User: What surface does this nanobody cover on its target, a bacterial DUF3037 domain-containing protein?

Target: MTGLSPFSYALVRVVPRIERGECVNVGVLLFCKSRDFLALGVRIDDARLAAFSPGLDLGAVRAALAGWAGTCAGDGPAEGKSLGERFGWLTAPRSTIVQPGPTHLGLTGDPEAELARLVELLVG

Starting nanobody: DVQLVESGGGLVQAGGSLRLSCAASGFTFSDYDMYWGRQAPGKGREWVSDISGDGSSTYYASSVKGRFTISRDNAKNTLYLQMNNLKPEDTALYYCVKVEYTGPILNLVWGQGTQVTVSS

Structure prediction before any mutation:
Amino acid sequence: MTGLSPFSYALVRVVPRIERGECVNVGVLLFCKSRDFLALGVRIDDARLAAFSPGLDLGAVRAALAGWAGTCAGDGPAEGKSLGERFGWLTAPRSTIVQPGPTHLGLTGDPEAELARLVELLVG
Amino acid sequence: DVQLVESGGGLVQAGGSLRLSCAASGFTFSDYDMYWGRQAPGKGREWVSDISGDGSSTYYASSVKGRFTISRDNAKNTLYLQMNNLKPEDTALYYCVKVEYTGPILNLVWGQGTQVTVSS
Repeated sequence: MTGLSPFSYALVRVVPRIERGECVNVGVLLFCKSRDFLALGVRIDDARLAAFSPGLDLGAVRAALAGWAGTCAGDGPAEGKSLGERFGWLTAPRSTIVQPGPTHLGLTGDPEAELARLVELLVG
Repeated sequence: DVQLVESGGGLVQAGGSLRLSCAASGFTFSDYDMYWGRQAPGKGREWVSDISGDGSSTYYASSVKGRFTISRDNAKNTLYLQMNNLKPEDTALYYCVKVEYTGPILNLVWGQGTQVTVSS
């Protein structure tokens, strides 16, 4: 009766100093298996990040996010992996400057629009 | 009709230099951050360097910092990578990459690549 599909998402966070436990949301990663959708939405404000952590390597942050986008597209080591495997790889715990948050579930009729909505709602 | 055409690759001895060019068309070049990426034999694609649309900010992978210089000429719609003190591990297919956004969604558009081979 519905045109809704289950999806998973995680916040994408910059964590400049792990020992301080402080982070800033910079994006959302969204996976919808039934619609063959895996994408990274970002909102990056260089001035805000620099104010949050002076000395933060903004180039490293941008390179990491480009790597995440590449993984979504199946570039490099992600070649031949399913979208679910790529999502699982990106959301695995790690000690890096750009980290995933916890995975959440939802329903959507349009995962691209849902990704844009979540970025607007949760990132900033 | 985005077109990214790399040139300037070739065979060079270790310690040598090359300058790569990327001719861009089909979009307003100065509006976009641009990247150089590379893919070594048997490896995945890796980020090398990037530059902001107006050219004011540049960033480098640690493996190339101090040896490579990214630049752009917005009047000529051309991206450059000056590569000095080349090492055998720099051998790769080098790509010009445009960063695109569809709303907040980040996508990458790759050129065809230009081969750089560094002999020892």

Model: It covers the target strand around Leu40 and Val42 and the helical stretches from Leu58 to Ala69 and from Glu112 to Val119. Numbering is sequential along each chain, not by an antibody scheme. All structures and outcomes here come from computational prediction, with nothing measured in an experiment.

User: The first round is Y59H. The binder's Tyr59, in CDR2, rests against target Leu58 and Gly59. What happens?

Model: The substitution is predicted to be neutral, so the starting design remains the current lead. His59 touches Gly59 and hydrogen-bonds to its backbone, perhaps offsetting the lost Leu58 contact.

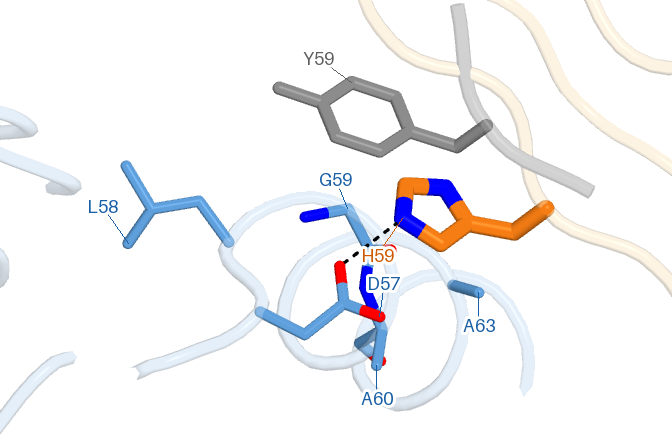
Y59H near target Leu58 and Gly59, with the old side chain gray, the new one orange and target residues blue. These views use one predicted model apiece and draw its polar contacts as dashes; only those that persist from model to model count as bonds in the text.

User: What about I105L? Ile105 in CDR3 lies against target Glu112 and Leu115.

Model: It ranks lower and is dropped. The nanobody cannot be placed reliably, so its new contacts are unknown. Since leucine is similarly hydrophobic, isoleucine's shape may matter.

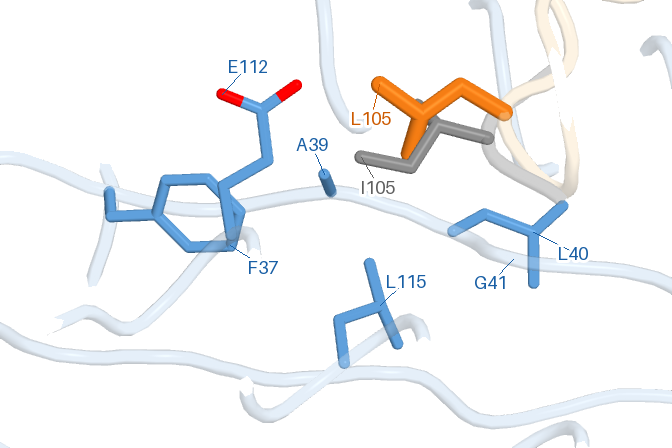
I105L beside target Ala39, Glu112 and Leu115.

User: Leu106 in CDR3 touches target Val42 and Ala69, and its backbone hydrogen-bonds to that of Leu40. How does L106K fare?

Model: Predicted affinity falls, and leucine stays. The binding geometry becomes uncertain, but burying a charge among nonpolar side chains is a plausible cost.

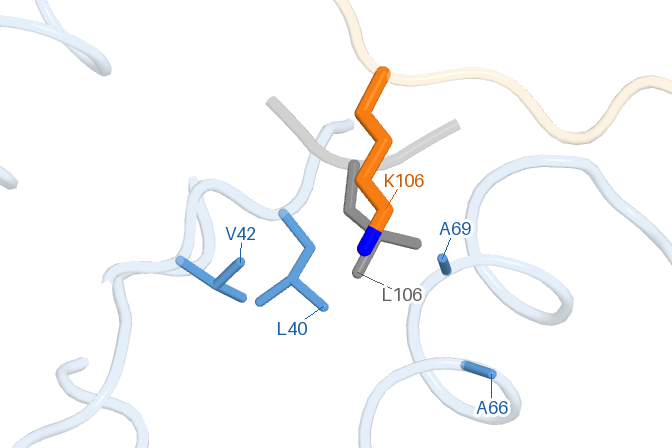
L106K, overlaid on the earlier design's pose, near target Leu40, Val42 and Ala69.

User: Thr102 in CDR3 only grazes target Glu112. What does T102W do?

Model: It is expected to hurt and is set aside. No dependable arrangement emerges; tryptophan may be too large for this part of the loop.

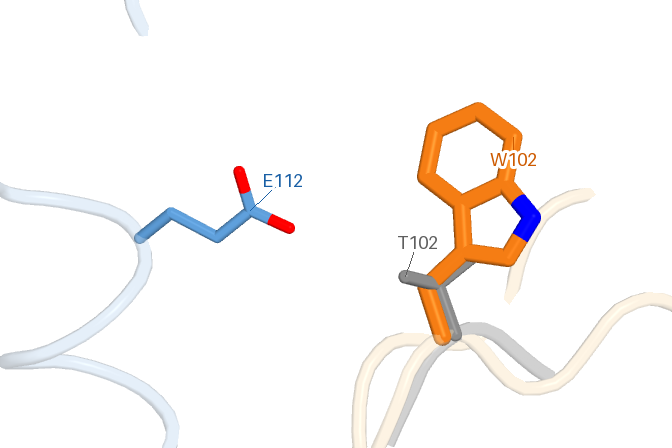
T102W beside target Glu112.

User: And T102Y, replacing the same threonine near target Glu112?

Model: This also ranks lower, again without a trustworthy placement. Both results suggest that a bulky ring fits poorly here, and Thr102 stays.

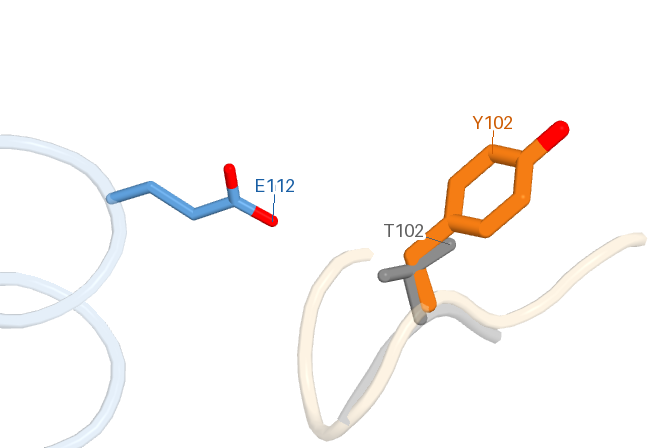
T102Y beside target Glu112.

User: Asp33 in CDR1 has only marginal contact with target Arg62. How about D33Y?

Model: It is predicted to be beneficial and becomes the current lead. Tyr33 lies against Arg62, probably offering the long arginine side chain a broad face to rest on. The binder's Trp47 also gains contact with target Ala66 and Gly67, and its Tyr59 with target Ala60.

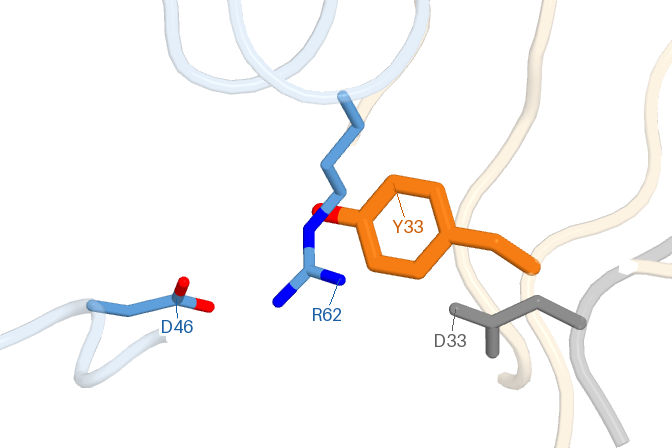
D33Y near target Asp46 and Arg62.

User: Pro104 in CDR3 meets target Ala116 and Val119, with a hydrogen bond between its backbone and that of Val42. What follows from P104Y?

Model: Predicted affinity rises, and the substitution is carried forward with D33Y. Tyr104 keeps those interactions, reaches target Gly41 and Arg43, and touches and hydrogen-bonds to Glu120. Elsewhere, binder Tyr35, Leu106 and Leu108 gain contact with target Arg62, Leu65 and Ala66 respectively, while binder Arg45 and Trp110 lose packing against target Asp75. The benefit could come from added contact or from freeing the backbone of proline's constraint.

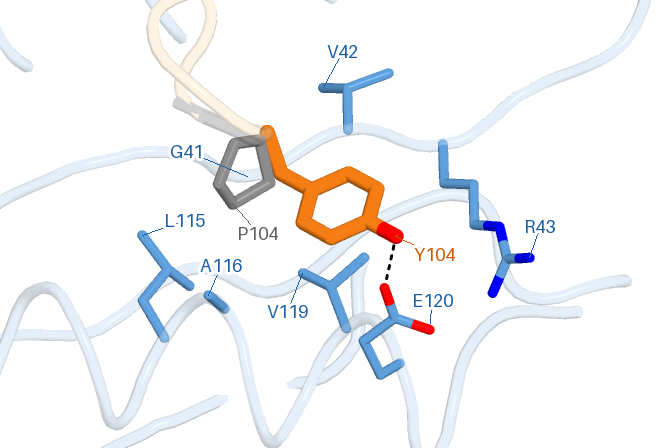
P104Y among target Val42, Arg43, Val119 and Glu120.

User: The binder's Tyr33 now sits against target Asp46 and Arg62 and hydrogen-bonds to Asp46. What does Y33G do?

Model: It is predicted to weaken binding, so tyrosine stays. Gly33 makes no lasting contact, and binder Asp50, Tyr101 and Leu106 lose touch with target Gly59, Val42 and Leu65 respectively. The ring may help seat the wider interface.

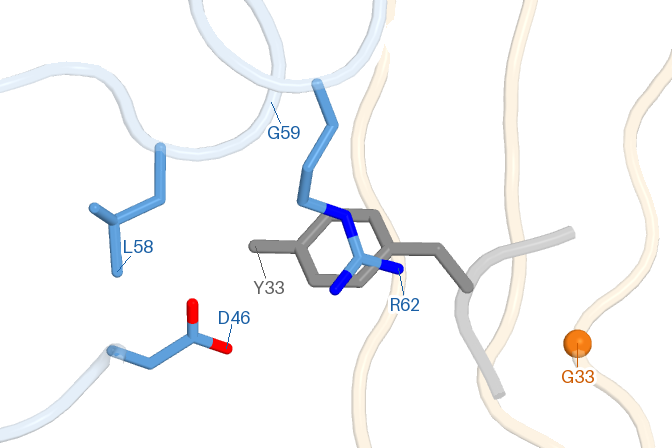
Y33G near target Asp46 and Arg62.

User: In the current lead, Ile105 nestles against target Ala39, Glu112 and Leu115. What about I105K?

Model: It ranks far lower and is discarded, with no reliable bound structure. Lysine could in principle pair with Glu112, but this result and the leucine one suggest that the site favors isoleucine's particular nonpolar shape.

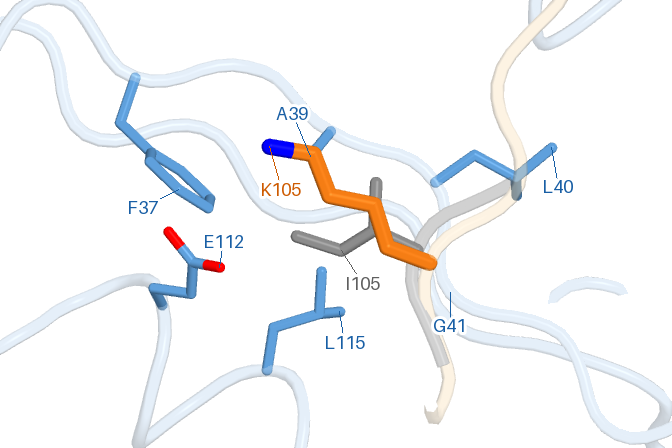
I105K beside target Ala39, Glu112 and Leu115.

User: Asp50 in CDR2 touches target Gly59. How does D50Y compare?

Model: Predicted affinity falls sharply, so Asp50 is retained. Tyr50 contacts target Gly59 and Ala63 and hydrogen-bonds to the Gly59 backbone. However, binder Tyr35, Trp47 and Leu108 lose their respective contacts with target Arg62, Gly67 and Ala66. The larger side chain may push its neighbors off the helix.

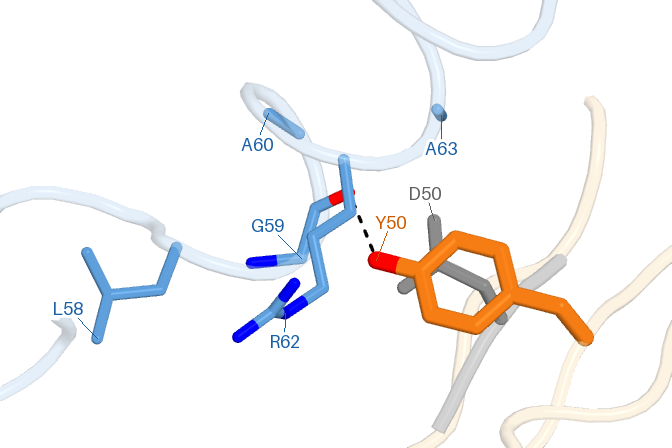
D50Y against target Gly59, Arg62 and Ala63.

User: Val99 in CDR3 has no consistent contact with the target. What happens with V99E?

Model: It ranks higher, joining D33Y and P104Y in the current lead. Glu99 forms a salt bridge with target Arg62, which likely explains the gain: a previously unengaged position now complements a positive charge.

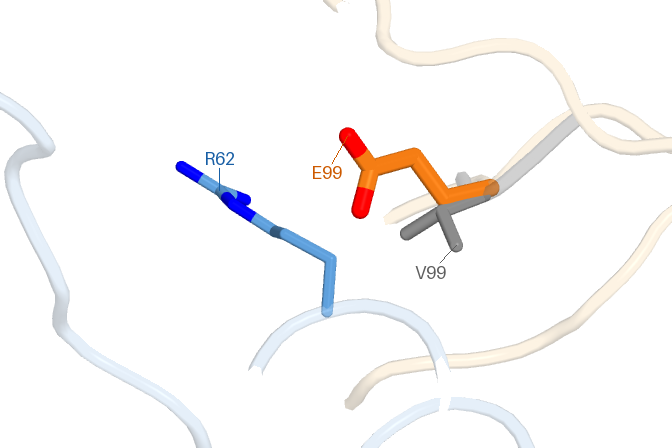
V99E beside target Arg62.

User: The binder's Tyr59 now covers target Gly59, Ala60 and Ala63. What is the effect of Y59P?

Model: It is predicted to be strongly deleterious and is not kept. Pro59 touches only Gly59, while binder Tyr35 loses target Arg62 and binder Trp47 loses target Ala66. Histidine's tolerance in the starting design suggests that a flat ring suits this spot, whereas proline may distort the nanobody's strand.

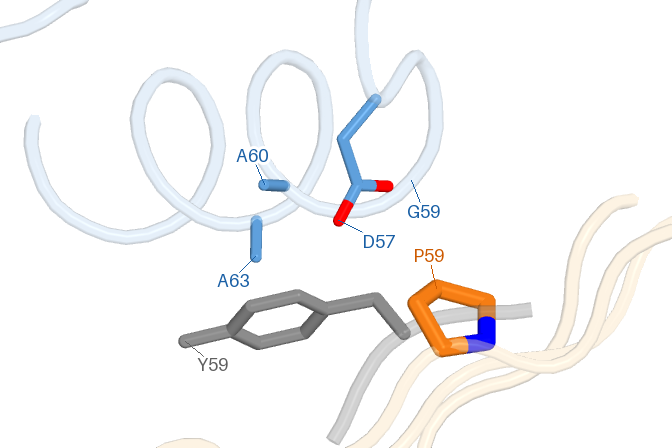
Y59P near target Gly59, Ala60 and Ala63.

User: The binder's Tyr104 contacts target Gly41, Arg43, Ala116, Val119 and Glu120, with hydrogen bonds to Glu120 and the Val42 backbone. What about Y104F?

Model: The ranking is about the same, so the current lead stands. Phe104 preserves everything except the hydrogen bond to Glu120, suggesting that the hydroxyl contributes little.

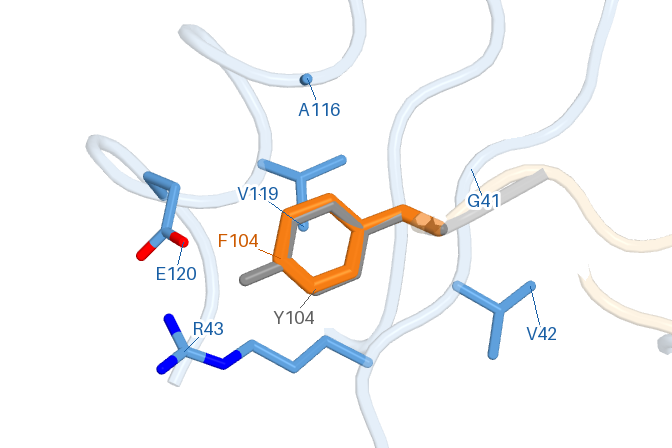
Y104F among target Val42, Arg43, Val119 and Glu120.

User: With Glu99 present, what does Y33D do? It removes the binder's ring from target Asp46 and Arg62.

Model: It is expected to hurt considerably, and Tyr33 stays. Asp33 forms a salt bridge with Arg62, but Glu99 loses its own. The two carboxylates may compete for the arginine, adding to the cost of losing tyrosine's packing and hydrogen bond.

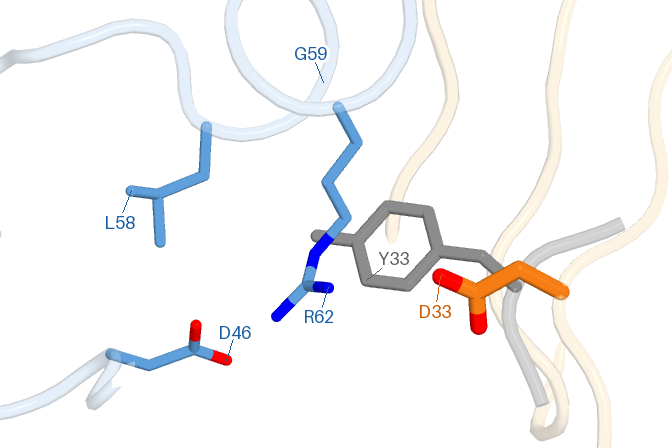
Y33D near target Asp46 and Arg62.

User: And Y104N, replacing the binder's ring between the target's Val42 strand and Val119 helix?

Model: Predicted affinity is essentially unchanged, and Tyr104 remains. Asn104 keeps only the backbone hydrogen bond to Val42 and the contact with Val119. The ring therefore seems dispensable, and the benefit of P104Y may owe more to removing proline.

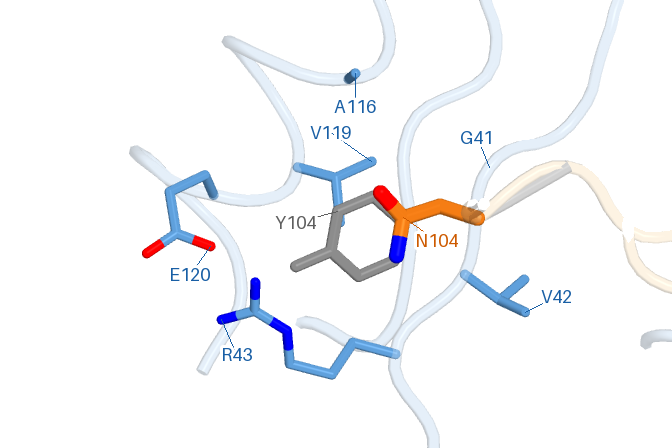
Y104N among target Val42, Ala116, Val119 and Glu120.

User: Leu108 in CDR3 leans on target Ala66. How does L108E fare?

Model: It is predicted to weaken binding greatly and is rejected. Glu108 still touches Ala66 but brings its negative charge close to target Asp75, making repulsion the likely cause.

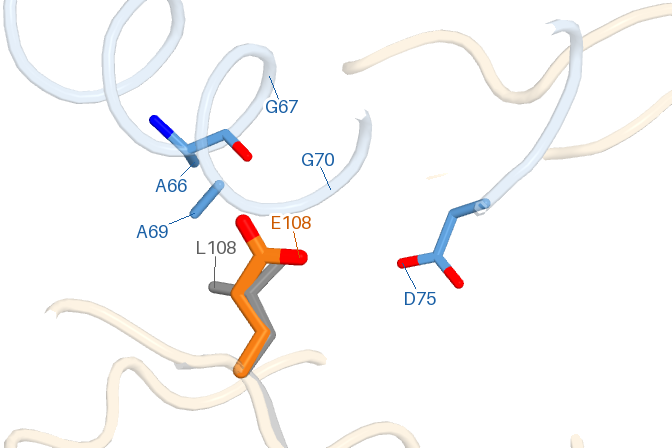
L108E near target Ala66 and Asp75.

User: Which design ranks best overall?

Model: D33Y+P104Y+V99E, which ranks far higher than the start and has a confidently predicted interface.

Its sequence is: DVQLVESGGGLVQAGGSLRLSCAASGFTFSDYYMYWGRQAPGKGREWVSDISGDGSSTYYASSVKGRFTISRDNAKNTLYLQMNNLKPEDTALYYCVKEEYTGYILNLVWGQGTQVTVSS

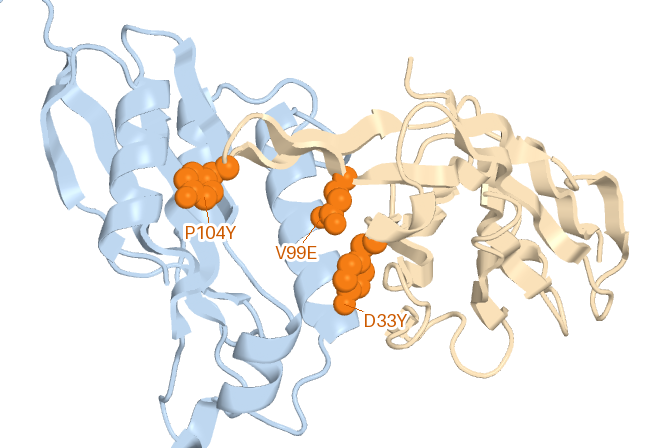
The final complex, with the target pale blue, the binder pale orange and the side chains changed by D33Y+P104Y+V99E as orange spheres.

User: What does this target want from a binder?

Model: The predictions favor a CDR3 that pairs with the target strand, with the backbones of binder positions 104 and 106 hydrogen-bonding to target Val42 and Leu40. Tyrosine, phenylalanine and asparagine serve about equally at 104, while the neighboring nonpolar sites favor Ile105 and Leu106.

Around target Arg62, they favor the binder's Tyr33 for packing and Glu99 for a salt bridge. Binder Tyr35, Trp47 and Tyr59 cover the alanines and glycines of that helix, alongside compact Asp50 and nonpolar Leu108, and framework Arg45 pairs with target Asp75.

In the binder, they argue against proline at 59 or 104, large rings at 50 or 102, glycine or aspartate at 33, lysine at 105 or 106, even leucine at 105, and a negative charge at 108.